The target is a glycosyltransferase from Enterococcus, possibly a single domain of it. The site is a mostly helical surface with adjoining loops and a strand, and the binder is a nanobody.

Target sequence: MNILKSNTVTILLSTYNGEKYLVEQIESLIAQKDVEVNILVRDDGSTDATKKILSKYEKFGLIKWYTGKKLGPA

Starting nanobody: EVQLVESGGGLVQAGGSLRLSCAASGRTSRISVMGWFRQAPGKERTFVARILIRSGSTYYADSVKGRFTISRDNAKNTVYLQMNSLKPEDTAIYYCAALALESPNTPDYYWGQGTQVTVSS

The two are predicted to dock like this:
């Protein structure tokens, strides 16, 4: 269900090695009209350009992000 | 590719106001956000405010919230920073900045030359 209105919405994202898709995801969220989005991203220990991309968006105050704790090895 | 030109800086007494302008040119269709950063003497460049180009959503650093207003001209590729109730600690070089997609999946920063704002006590 999509709820579109002039309200603030918090979006929680998880990402892992998402360098091919992350920009499209973030850009689609910040392009929405009539909705203020707060984006919090948990990175699950990426080794590609994912964290570099996140840092660029963080600089403009577009997202907040952190590296999530890897669930322990079995 | 994207060029940003700031104007409107100057000298003003504490409590005064200034309005900064930033005109974008070049390949502006790929710009998703524009904003302002500032650099005080001997310090790092820090975030001030940004506006999302498509939605018009704004966001401000806590130190300027309630005093500064970022806006855009829909007919031009121009953003503005209205700075009211200026304080000596607002003294800095103010840089216009943009985030634009020049390559697939790679956002890049673009910076203007900077404009000096000096607030005297």
């Amino acid at each position: 269900m999509n709820i579109l209105k002039s309200n603030t919405v918090t979006i929680l994202l998880s990402t892992y090695n998402g360098e091919k898709y992350l920009v499209e995801q973030i850009e689609s969220l910040i392009a929405q009209k009539d909705v203020e989005v707060n984006i919090l991203v948990r990175d699950d220990g990426s080794t590609d350009a994912t964290k570099k991309i996140l840092s660029k968006y963080e600089k403009f105050g577009l997202i907040k992000w952190y590296t999530g704790k890897k669930l322990g090895p079995a | 590719e994207v060029q940003l030109v700031e104007s409107g800086g100057g000298l003003v007494q504490a409590g005064g106001s200034l309005r900064l302008s930033c005109a974008a040119s070049g390949r502006t269709s790929r710009i998703s956000v524009m904003g302002w950063f500032r650099q005080a003497p001997g310090k790092e460049r820090t975030f001030v405010a940004r506006i999302l180009i498509r939605s018009g959503s704004t966001y401000y650093a806590d130190s300027v919230k309630g005093r500064f207003t970022i806006s855009r001209d829909n007919a031009k590729n121009t953003v503005y920073l209205q700075m009211n109730s200026l304080k000596p600690e607002d003294t800095a070089i103010y840089y216009c900045a943009a985030l634009a997609l020049e390559s697939p999946n790679t956002p890049d920063y673009y910076w203007g030359q900077g404009t000096q704002v000096t607030v005297s006590s």

Numbering is sequential along each chain, not by an antibody scheme. Every structure here is predicted, and every outcome is computed from those structures rather than measured.

On the target, nonpolar V23, I30, Y57, F60 and L62 lie among acidic E19, E27 and E36 and basic K20, K33, K56 and K59. Substitutions always belong to the binder. Each design is built on and compared with the reference, the best design so far, initially the starting nanobody.

## Positions 50 and 105

What do R50W in CDR2 and N105E in CDR3 do? The design ranks far lower. Tryptophan keeps arginine's hydrogen bond to the target's F60 backbone and reaches I30, but neighboring CDR2 contacts disappear. Glutamate gives up a bond to the target's K20 backbone and sits near E19. Crowding and charge repulsion are both plausible costs.

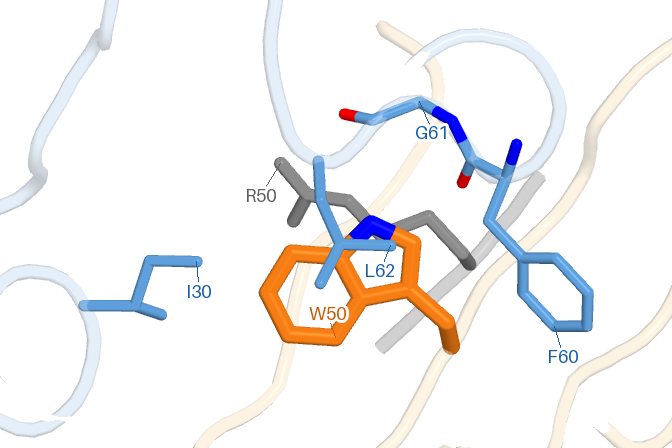
R50W beside target I30, F60, G61 and L62, with the old side chain gray, the new one orange and target residues blue. Only one of the repeated predictions is pictured each time, with dashes for its possible hydrogen bonds; only those that persist from model to model count as bonds in the text.

## Positions 59, 97 and 99

How does Y59Q in CDR2 fare with A97G and L99F in CDR3? Predicted affinity decreases. Position 59 only grazes the target either way, while glycine removes the methyl group resting on target F60. Phenylalanine touches more residues than leucine, but binder R50 loses its hold on F60, suggesting that the ring disturbs the fit.

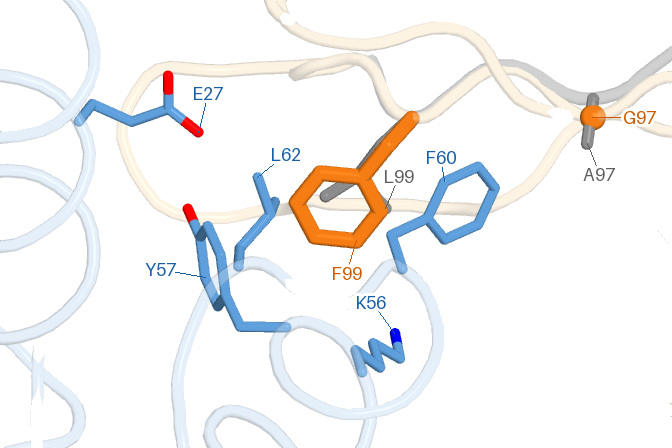
L99F and A97G near target K56, Y57, F60 and L62.

## Positions 57 and 105

What follows from S57N in CDR2 with N105Q? The ranking is essentially unchanged, and the reference stays. Asparagine trades serine's hydrogen bond to target E36 for one to the V35 backbone. Glutamine still lies against target K20 without bonding to its backbone, so neither original bond looks essential.

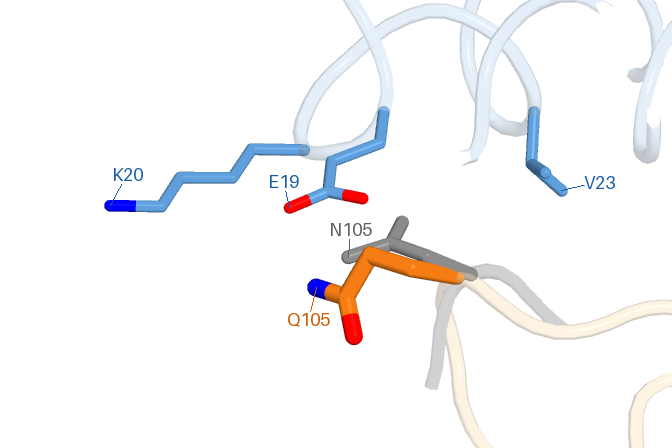
N105Q near target E19, K20 and V23.

## Positions 32 and 57

What happens with S32Y in CDR1 and S57L? The modelled interaction gets much weaker. Tyrosine retains the hydrogen bond to target E27 and adds packing on I30, but CDR2 loses contacts with target A31 and L62. Leucine puts a nonpolar group against target E36 where serine offered a hydrogen bond, probably a poor exchange.

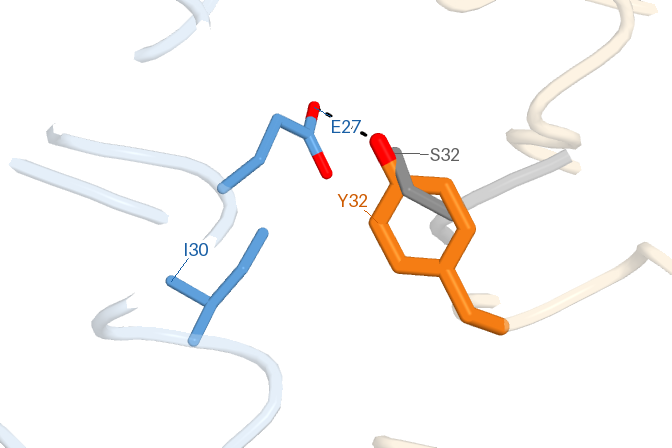
S32Y beside target E27 and I30.

## Positions 55 and 105

How does the calculation treat S55T in CDR2 with N105T? It favors the pair, and this design becomes the reference. Serine 55 only skimmed the target, whereas threonine, with its extra methyl group, settles against target A31 and K33. Threonine 105 stays on target K20 without the backbone bond. The added packing may explain the gain, though neither substitution is tested alone.

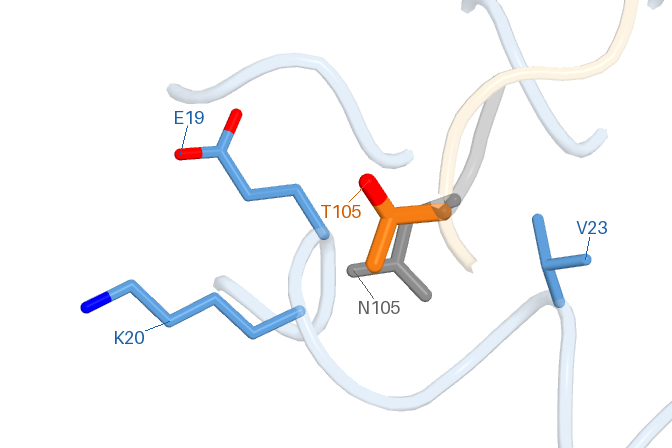
N105T near target E19, K20 and V23.

## Positions 32 and 99

What is the effect of S32G with L99M? The predicted effect is negative. Glycine cannot make serine's hydrogen bond to target E27 and leaves nothing in its place. Methionine keeps target Y57 and F60 but shifts from K56 to L62, while binder L52 loses L62. A flexible chain may fill this space less well than branched leucine.

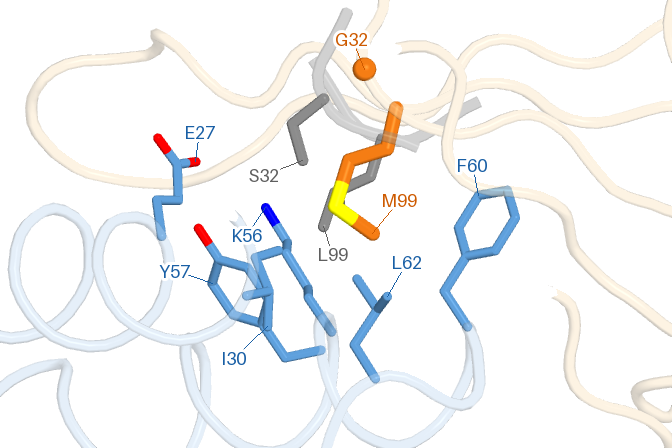
L99M and S32G near target E27, Y57, F60 and L62.

## Positions 58 and 59

Do T58D and Y59W in CDR2 change the ranking? It stays about level, and neither is kept. Position 58 has no lasting target contact before or after, and tryptophan rests on target G61 as tyrosine did. This edge of the interface appears tolerant.

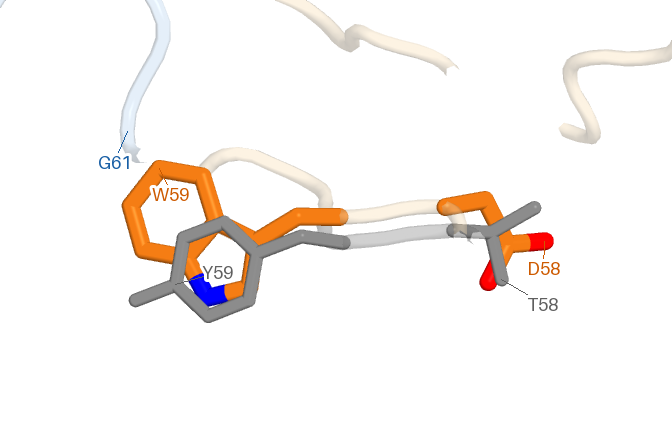
Y59W and T58D near target G61.

## Positions 33 and 108

What comes of V33A in CDR1 and D108S in CDR3? Predicted affinity increases, and both enter the reference. Alanine still meets target F60 and L62, while serine gives up the salt bridge to target K56. Binder F47 now reaches G61, and binder Y109 bonds to the K56 backbone. Smaller side chains may let the surfaces settle together, but the contacts do not clearly explain the gain.

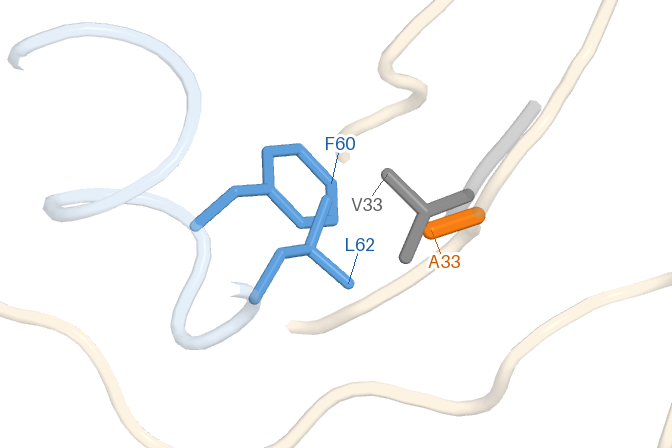
V33A beside target F60 and L62.

## Positions 34 and 100

How do M34V in CDR1 and A100V in CDR3 fare? The design ranks lower. Before and after, position 34 only brushes target F60 and position 100 makes no stable contact. Binder A33 loses target L62 and binder L101 loses V23, so the valines may act indirectly through loop shape.

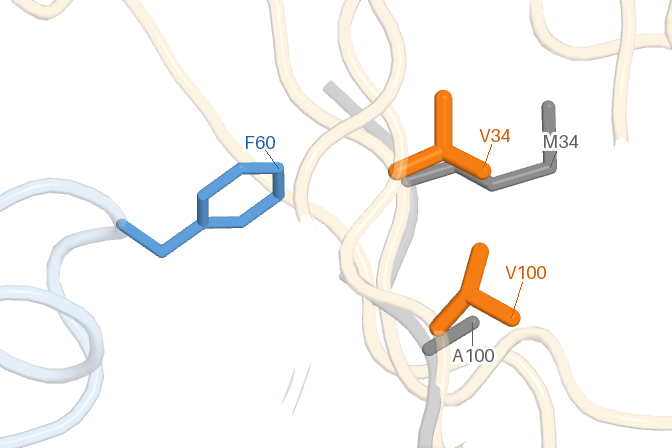
M34V and A100V near target F60.

## Positions 99 and 108

What do L99R and S108K do in CDR3? The calculation strongly disfavors them. Arginine forms a salt bridge with target E27, but leaves Y57, and binder S32 loses its own bond to E27. Placing a charge among nonpolar residues is probably costly. Lysine loses serine's faint contact with target K56, whose charge may repel it.

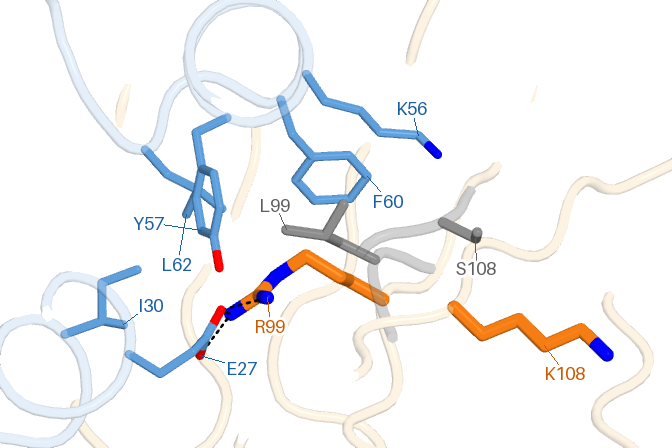
L99R and S108K near target E27, K56, Y57, F60 and L62.

## Positions 55, 98 and 109

What results from T55W with CDR3's A98M and Y109W? The modelled interaction becomes far weaker. Tryptophan 55 adds contact with target Q32 and a bond to the A31 backbone, while position 98 remains marginal. Tryptophan 109 lacks tyrosine's bonds to the backbone of target K56 and F60. Contacts with target L62 and V23 also disappear, suggesting that bulk displaces the loops.

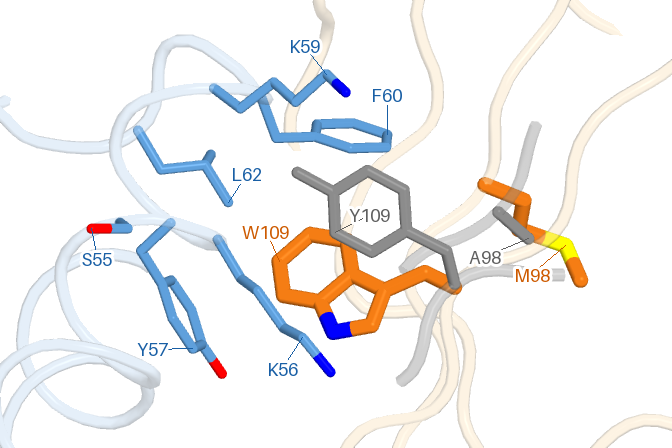
Y109W and A98M near target K56, Y57, K59 and F60.

## Positions 33, 104 and 109

How does A33P perform with CDR3's P104R and Y109D? Predicted affinity hardly moves, so the reference stands. Proline 33 keeps alanine's contacts, and arginine 104 loses a faint touch on target V23 and E24. Aspartate replaces tyrosine's packing and backbone bonds with salt bridges to target K56 and K59. Lost packing on target V23, K20 and G61 may offset these.

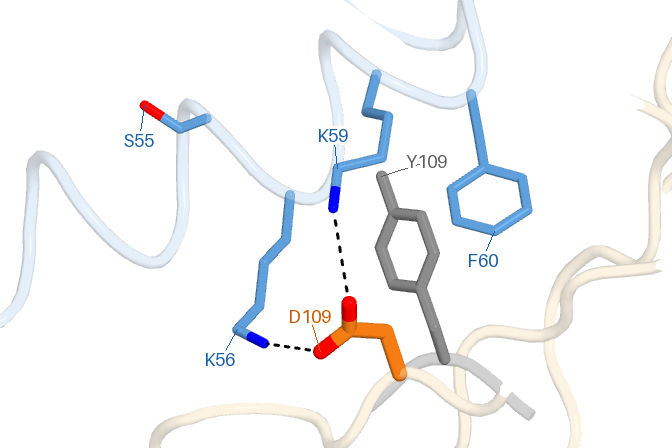
Y109D near target K56, K59 and F60.

## Positions 29, 57 and 109

What happens when Y109D accompanies S57H and CDR1's S29D? The design ranks higher and becomes the reference. Aspartate 109 again pairs with both target lysines, this time also touching F60. Histidine exchanges serine's bond to target E36 for packing on K33 and E36 and a bond to the K33 backbone. Position 29 stays clear of the target. Since Y109D also appears in a neutral design, its partners probably matter.

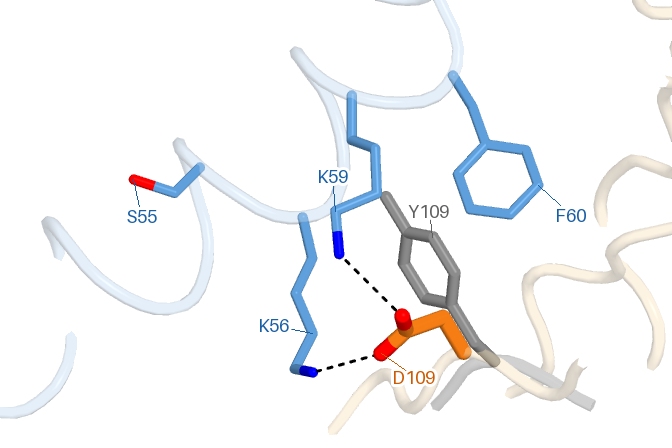
Y109D beside target K56, K59 and F60.

## Positions 32 and 108

What is the effect of S32L with S108N? The predicted effect is neutral, and neither is retained. Leucine replaces the hydrogen bond to target E27 with packing on E27 and Y57, while asparagine turns a faint contact with target K56 into a hydrogen bond. The E27 bond thus seems replaceable, at least in this pairing.

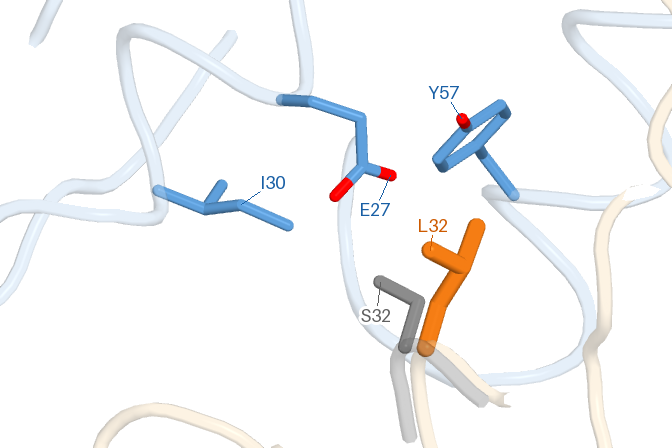
S32L beside target E27, I30 and Y57.

## Positions 33 and 98

How do A33Y and A98D fare? Predicted affinity decreases sharply. Alanine 33 now only grazes target F60 and L62, and tyrosine reaches out to I30 and bonds to E27. However, binder S32, T55 and H57 each lose a contact, suggesting too little room for the ring. Aspartate 98, like alanine, scarcely meets target F60, but its charge there may also cost.

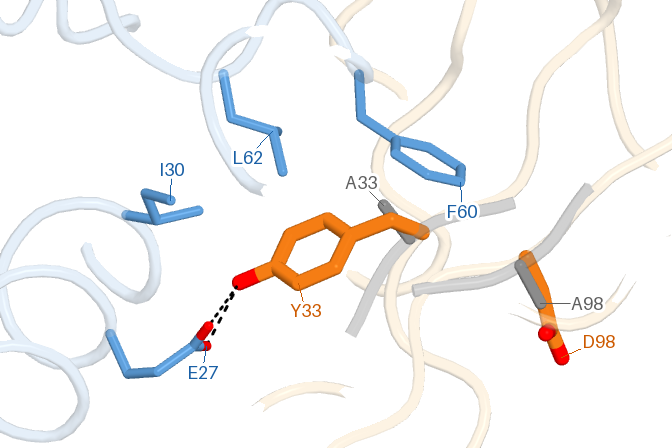
A33Y and A98D near target E27, I30, F60 and L62.

## Positions 55 and 109

What comes of T55Y with D109F? The modelled interaction gets weaker. Tyrosine adds target Q32 to threonine's contacts, but binder H57 loses its packing on K33. Phenylalanine lies against target K56, K59 and F60 without the salt bridges. Either lost charge pairing or extra bulk could be responsible.

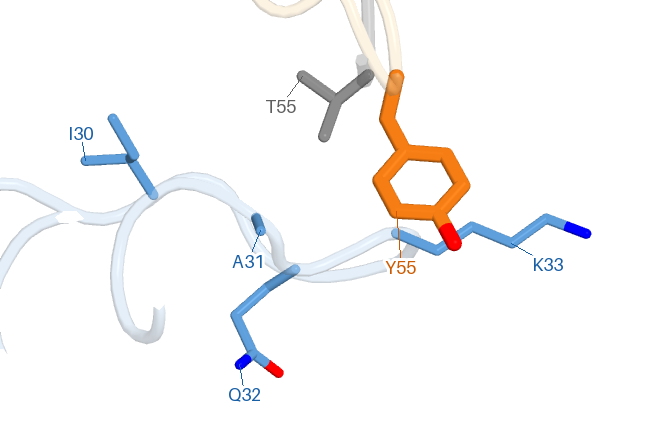
T55Y near target I30, A31, Q32 and K33.

## Positions 50 and 101

What do R50Y and CDR3's L101D do? The design ranks far lower, and the complex cannot be placed reliably, so its new contacts are unknown. In the reference, arginine bonds to the backbone of target F60 and G61, and leucine covers target V23 and E27. Tyrosine may not reproduce those bonds, and aspartate could be repelled by E27.

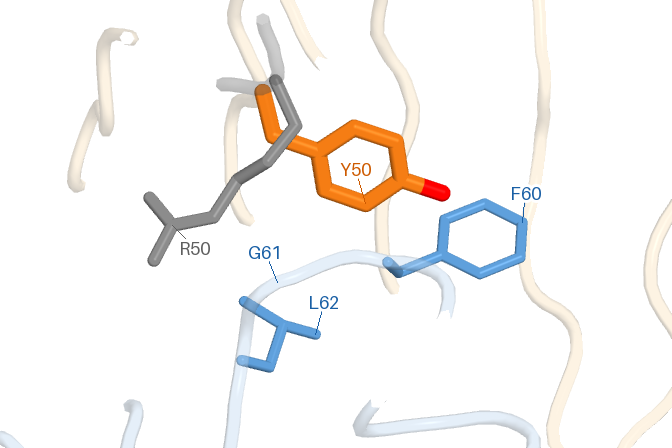
R50Y near target F60, G61 and L62.

## What this target wants

The best design carries S29D, V33A, S55T, S57H, N105T, D108S and Y109D. It ranks far higher than the start, and its interface is predicted with confidence.

Final nanobody: EVQLVESGGGLVQAGGSLRLSCAASGRTDRISAMGWFRQAPGKERTFVARILIRTGHTYYADSVKGRFTISRDNAKNTVYLQMNSLKPEDTAIYYCAALALESPTTPSDYWGQGTQVTVSS

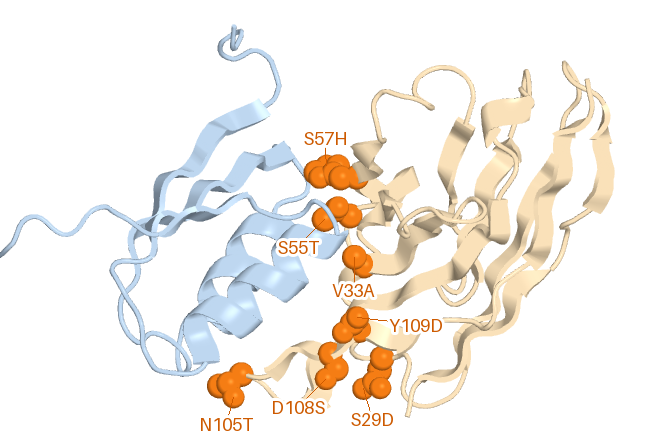
The whole final complex, with the target pale blue, the binder pale orange and side chains that differ from the start as orange spheres.

Because substitutions come in groups, preferences at single positions are inferences. The predictions favor close nonpolar packing around target F60 from binder F37, F47, A97 and L99. Binder L52 covers target I30 and L62, while binder L101 and P107 cover V23.

Around this core, they favor arginine at binder position 50 for the F60 and G61 backbone, and aspartate at 109 for target K56 and K59, with binder W111 against K59. Serine or leucine at binder position 32 suits target E27, and position 33 does best small. Threonine at 55 and histidine at 57 fit the target's K33 region, while a neutral residue at 105 suits K20.

The calculation disfavors designs with aromatic rings at binder positions 32, 33, 50, 55 or 99, charges at 99 or 101, or like charges near target E19 and K56. A side chain that gains contacts often does so while its neighbors lose theirs, so the predictions favor preserving the fit of the whole interface.